# Mutating a minibinder against an IrrE N-terminal-like domain-containing protein

The target is an IrrE N-terminal-like domain-containing protein from Eubacteriales.

Target sequence: MERLWNIIEKENIKVRYEDLSRAPERIHGLYLYDNRIGPLIILDQHLHSLHRLHRCVLAEEIGHFYTAARTNLLIAHTSANLKTMESQDELKAARWATDFLIPDNEFVKALEDGNHNCFDLADYFSVTEWFMYRKLEFFKIRFGDTELKFKGRDLFKTAMVHSNIKIS

Starting binder: MSEFIYYLLQLRQLKKQADKLSKKLKKKLDKLQKKLQRIIFEMVEDDSDDDDDDEFAEELEEFIEEAKEAIKQ

The two are predicted to dock like this:
Amino acid sequence: MERLWNIIEKENIKVRYEDLSRAPERIHGLYLYDNRIGPLIILDQHLHSLHRLHRCVLAEEIGHFYTAARTNLLIAHTSANLKTMESQDELKAARWATDFLIPDNEFVKALEDGNHNCFDLADYFSVTEWFMYRKLEFFKIRFGDTELKFKGRDLFKTAMVHSNIKIS
Amino acid sequence: MSEFIYYLLQLRQLKKQADKLSKKLKKKLDKLQKKLQRIIFEMVEDDSDDDDDDEFAEELEEFIEEAKEAIKQ
């Protein structure tokens, strides 16, 4: 959380907490951009009691700040636990957020420390299991089958199987 | 500000179903979204203005009801 708030302060991103529980969808966060005022992140106030979800949602909204086009824009996030078809914009933001909270070198270290499934890895990084699952898929795409040279390669393949991610 | 964010999310949901809206309703949807986003950002920047916001809230509610009815049939 402190590293995320350092970005908020550095980039002068406005953040507000609102009650989003009455939204027509389960929305945890919103990213808005205005050409005059700049970026605005709105988070569901109930995230204050949901620390892992709070961290994941905030990281994804900051991901939109770095990856979205700088025009007048509204991007709304649904629950991190819901699997839906994701746009390219959602994938870019998720890739940024997972790389930020779970850097590749720290991910490899966690595998070497004995964390061999999505649940244990999510606990290790203090993120939701869905957020960890997305990191596993992004890591597979980046380092898949041939370019990976680290001590825990077999451990990574085991984590992929335990997470029901196809090894190909 | 929560009320206007709620309206913004309702307009976003309606925009997902814009193919079920007349051209006239779709244009009004776009106009209302732009005005609503401007008002939200103005509230974030300072603490201004209630009277015009009350009238706009009523306009938003009337539009949202009209658009939802059009989508049902």

All structures, and all verdicts on whether a mutation strengthens, weakens or maintains binding, come from computation rather than measurement.

## Y6->F + L9->E + K16->R + E45->Q

This mutant is predicted to be deleterious, so the starting binder remains the reference. In the binder's first helix, L9 lies against target A23, I27 and L30. Glutamate keeps only I27 and sits near target E25, probably a repulsive pairing. The salt bridge from binder K16 to E25 also disappears.

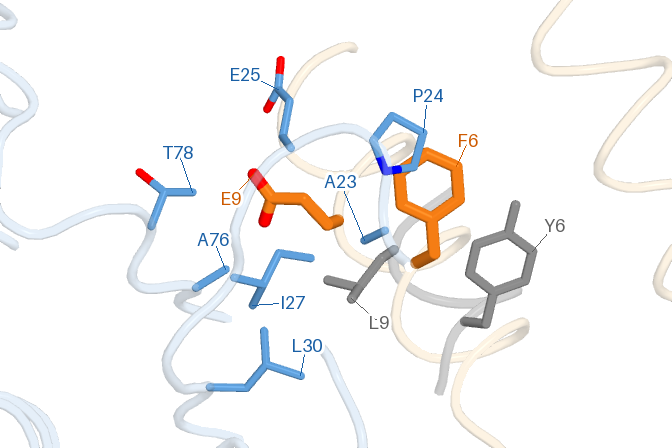
L9->E and Y6->F, with old side chains in gray, new ones in orange and target residues, including A23, E25, I27 and L30, in blue. In every panel, a dashed line is a polar contact in that particular model; the discussion ignores those that don't recur across predictions.

## I5->V + Y6->F + A57->M

These mutations are predicted to boost binding, and the mutant becomes the reference. The contacts do not explain why. Valine only grazes target I42, which isoleucine met firmly, and phenylalanine keeps target R22 but loses A23. Position 57, in the binder's third helix, makes no lasting contact.

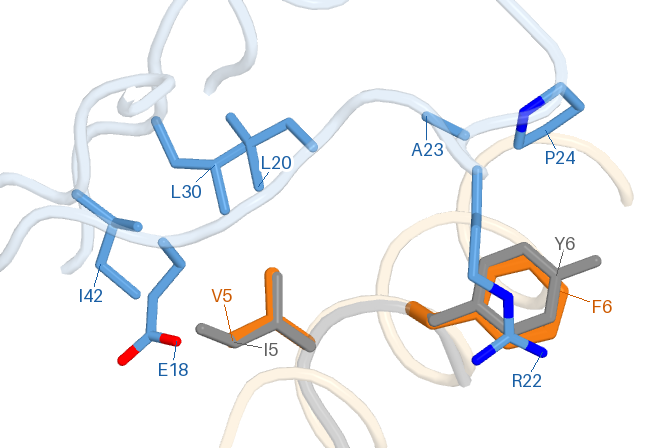
I5->V and Y6->F beside target L20, R22, A23, L30 and I42.

## M1->R + S2->A + E3->M + F41->L

Predicted binding falls sharply, and the reference stands. In the reference, binder M1 rests on target R16 and E18, binder S2 hydrogen-bonds to E18, and F41, in the second helix, covers target L32, Y33, D34, I37 and L40. The mutant cannot be placed reliably, so the damage cannot be traced to either site.

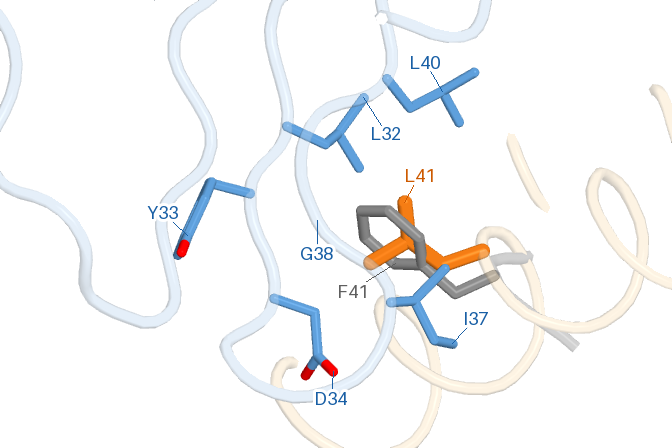
F41->L among target L32, Y33, D34, I37 and L40.

## M1->S + E3->R + L8->I + K16->Q

The combination is predicted to be strongly deleterious and is dropped. Serine retains little of methionine's contact with target R16 and E18, and isoleucine scarcely reaches target L74, leucine's partner. Target E25 loses its salt bridges to both binder K16 and R12, plausibly a substantial cost.

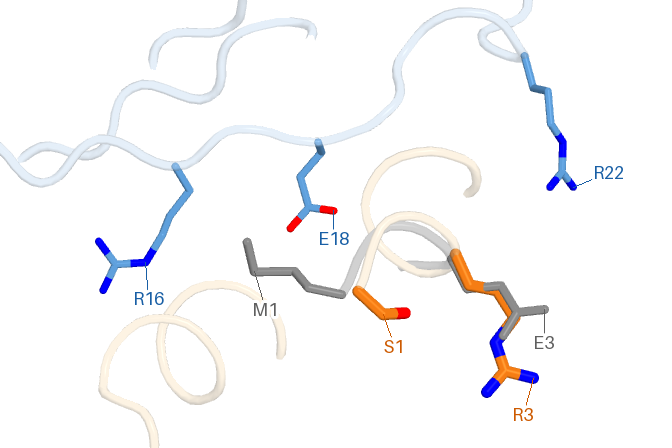
M1->S and E3->R with target R16, E18 and R22.

## V5->M + E42->D + E45->V

Together these mutations are predicted to diminish binding, leaving the reference unchanged. Methionine reaches target E18 and I42, but the binder's first two residues lose some of their contacts. Valine at 45 still meets target I37, yet cannot reproduce glutamate's salt bridge to target R36.

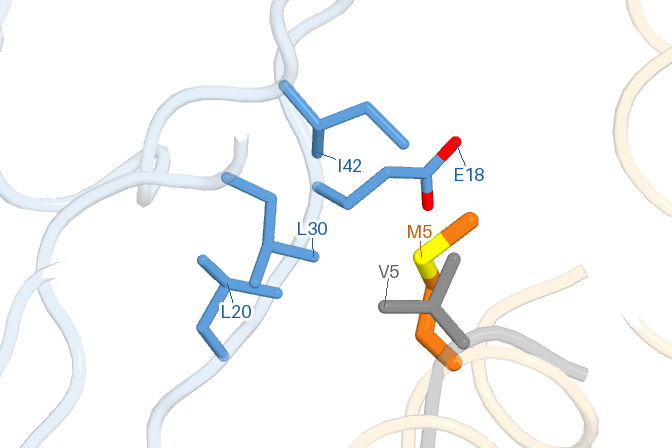
V5->M near target E18, L20, L30 and I42.

## Q13->Y + F41->L + E45->H + D46->Y

This set is predicted to be beneficial, and all four mutations enter the reference. Histidine at 45 gives up the salt bridge to target R36, but lies across target K14, I37, G38 and P39 and hydrogen-bonds to the P39 backbone. Binder Y46 adds a contact with I37, binder L41 keeps most of phenylalanine's partners, and position 13 stays against target P24. Broader coverage around I37 may account for the gain.

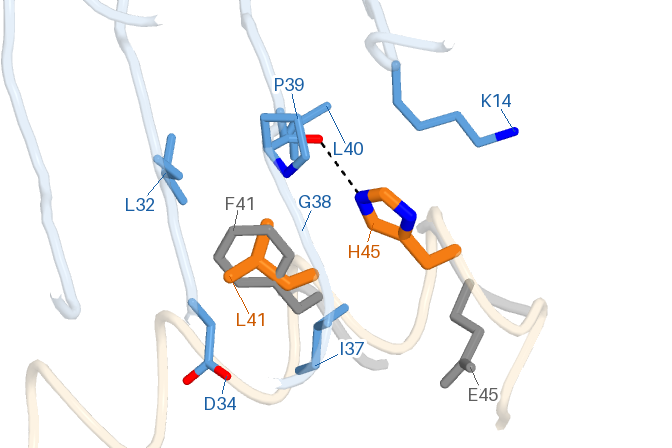
F41->L and E45->H with target K14, L32, I37, P39 and L40.

## R12->F + K16->E + R38->E + V44->W

A large loss of binding is predicted, so none of these is kept. Both salt bridges to target E25 vanish, and binder E16 brings a like charge close to it. Tryptophan at 44 retains target R16 and L40 and trades K14 for E18, while binder M1 loses its hold on R16 and E18, perhaps crowded out by the large ring.

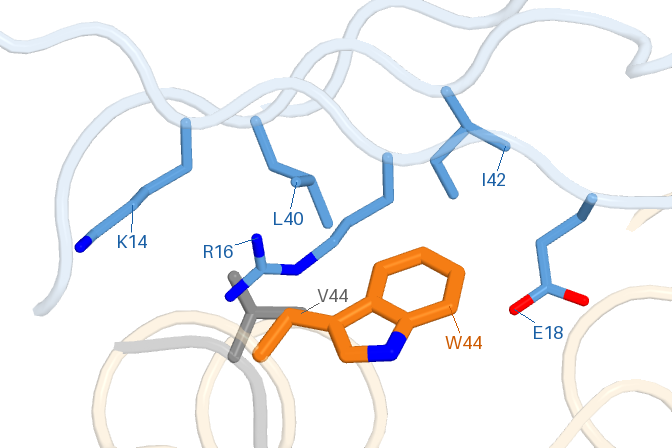
V44->W beside target K14, R16, E18 and L40.

## F6->D + K16->H + H45->V + Y46->I

This mutant is predicted to be highly deleterious and is set aside. Aspartate gains a salt bridge to target R22, but histidine at 16 offers target E25 only a hydrogen bond in place of lysine's salt bridge. Valine at 45 loses target G38 and P39, including the backbone hydrogen bond. These losses apparently outweigh the new charge pair.

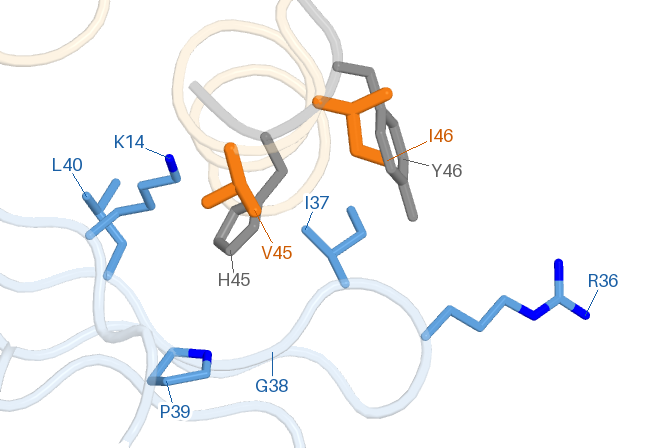
H45->V and Y46->I near target K14, I37, G38 and P39.

## Y13->N + Q37->R + L41->D + V44->W

The mutations are predicted to diminish binding greatly, and the reference holds. No dependable model of the complex emerges. One likely liability is aspartate at 41, which would put a charge where leucine meets the hydrophobic target residues L32, I37 and L40, beside the target's acidic D34.

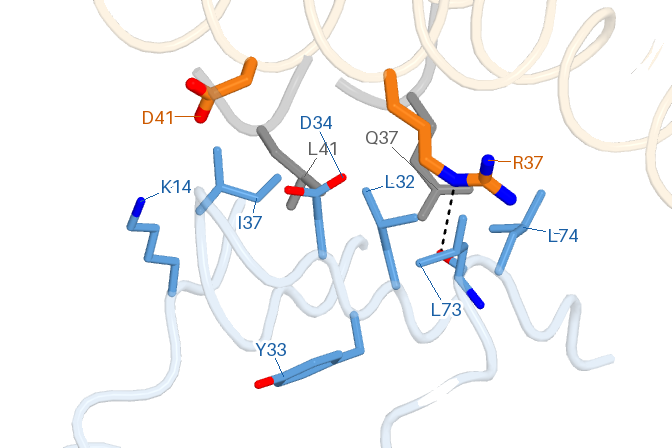
L41->D and Q37->R with target L32, D34, I37, L73 and L74.

## S2->K + E42->W + V44->Q + H45->F

The predicted effect is strongly deleterious, and the mutant is discarded. Of histidine's target partners, phenylalanine keeps only I37, and its ring cannot supply the hydrogen bond to P39. Glutamine at 44 loses target K14 and R16, while lysine at 2 forfeits serine's hydrogen bond to target E18.

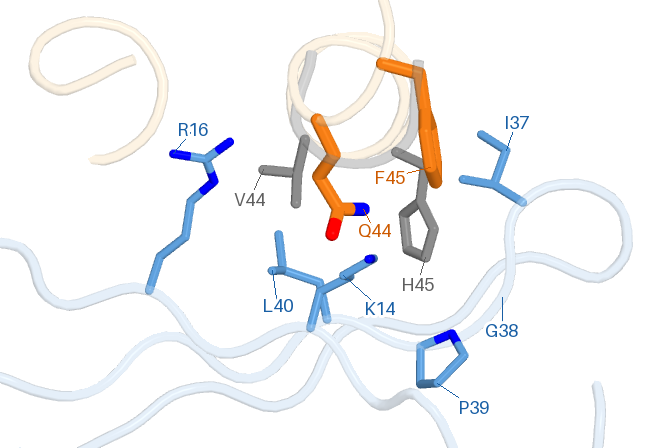
H45->F and V44->Q beside target K14, R16, I37, P39 and L40.

## F6->R + L8->I + Q37->E + Y46->N

Binding is predicted to diminish, so the reference is retained. Arginine at 6 leaves target R22, as might be expected of like charges. Isoleucine loses target L74, glutamate loses the hydrogen bond to the backbone of target L73, and asparagine no longer holds target I37. Binder R12 also loses its salt bridge to target E25.

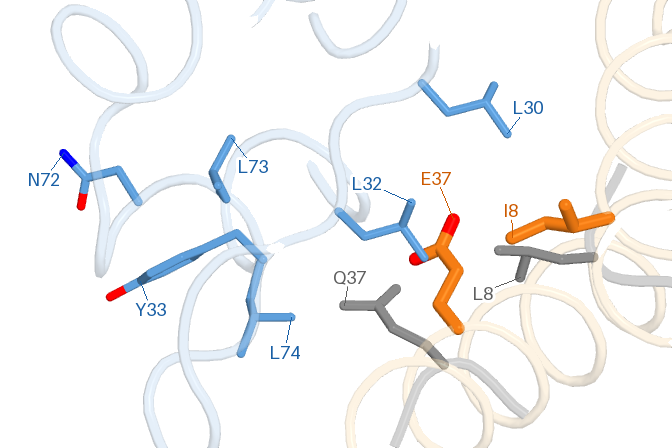
Q37->E and L8->I among target L30, L32, L73 and L74.

## Y13->L + I40->V + E42->D + Y46->L

These mutations are predicted to be markedly deleterious and are not carried forward. Leucine at 13 adds target E25 and I27 to its contacts, and aspartate pairs with target R36. However, binder R12 loses its salt bridge to E25, binder L9 loses target L20 and A23, and position 46 releases target I37. The new contacts may come at the expense of more valuable ones.

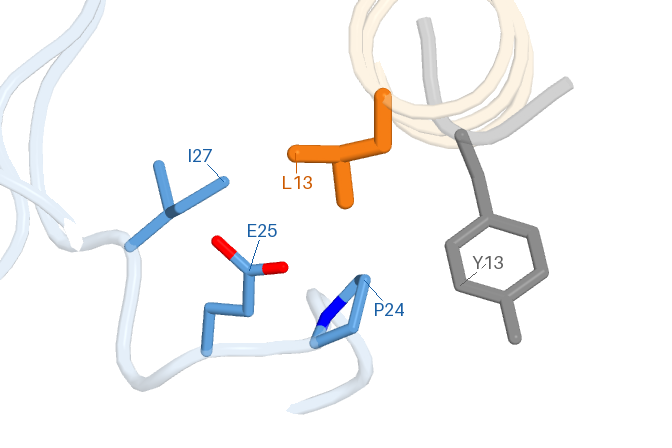
Y13->L next to target P24, E25 and I27.

## F6->E + Q37->M + L60->V + K72->N

A boost in binding is predicted, making this mutant the reference. Glutamate at 6 stays against target R22 and adds a salt bridge to it. Methionine at 37 exchanges a hydrogen bond to the target backbone for wider contact with target L32, N72, L73 and L74, a leucine-rich surface that should suit a flexible nonpolar chain. The two third-helix mutations make no stable contact with the target.

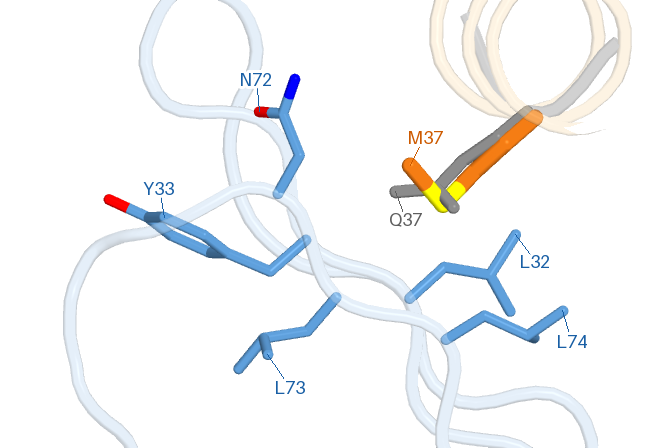
Q37->M against target L32, N72, L73 and L74.

## S2->V + L9->F + Q33->N + H45->D

This combination is predicted to diminish binding severely and is rejected. Its placement on the target is uncertain, so explanations are tentative. Phenylalanine may be too bulky for leucine's site among target A23, I27 and L30, and aspartate may fail to cover target I37 through P39 as histidine does.

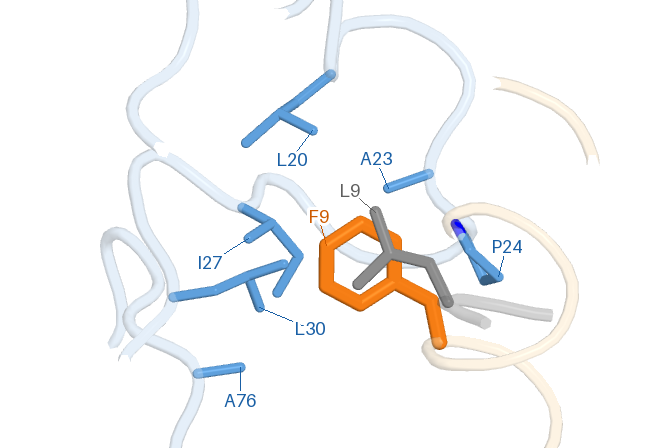
L9->F amid target L20, A23, I27 and L30.

## M1->G + E6->K + L41->A + E42->L

The mutant is predicted to be strongly deleterious, and the reference stays. Lysine replaces the salt bridge to target R22 with a like-charge encounter. Alanine at 41 keeps only target D34, probably leaving the hydrophobic patch poorly filled. Glycine merely brushes target R16 and E18, and binder M37 loses target L32 and N72.

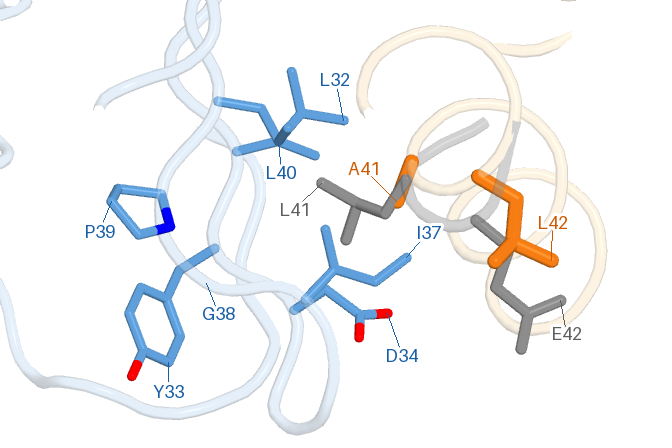
L41->A and E42->L with target L32, Y33, D34, I37 and L40.

## What the target favors

The best design carries I5->V + Y6->E + Q13->Y + Q37->M + F41->L + E45->H + D46->Y + A57->M + L60->V + K72->N. It is predicted to bind far better than the starting binder, with a confidently modelled interface.

Final binder: MSEFVEYLLQLRYLKKQADKLSKKLKKKLDKLQKKLMRIILEMVHYDSDDDDDDEFMEEVEEFIEEAKEAINQ

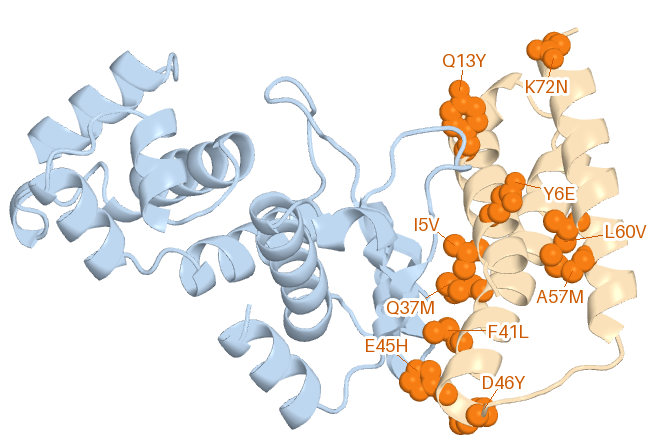
The final complex, with the target in pale blue, the binder in pale orange and side chains that differ from the start as orange spheres.

Because mutations came in groups, preferences at single positions are inferences. The predictions favor a nonpolar center: binder L8 and M37 against target L74, binder L9 against target A23, I27 and L30, and a substantial hydrophobic residue at 41 over target L32, I37 and L40. Beside target R16, they favor methionine at binder position 1 and a compact valine at 44.

Around this center, they favor complementary charges, with binder R12 and K16 facing target E25 and binder E6 facing target R22. Histidine at 45 and tyrosine at 46 combine contact around target I37 with hydrogen bonds to the target backbone. The predictions disfavor designs that put like charges near target E25 or R22, acids at binder positions 9 or 41, alanine at 41, or bulky rings at 9 or 44.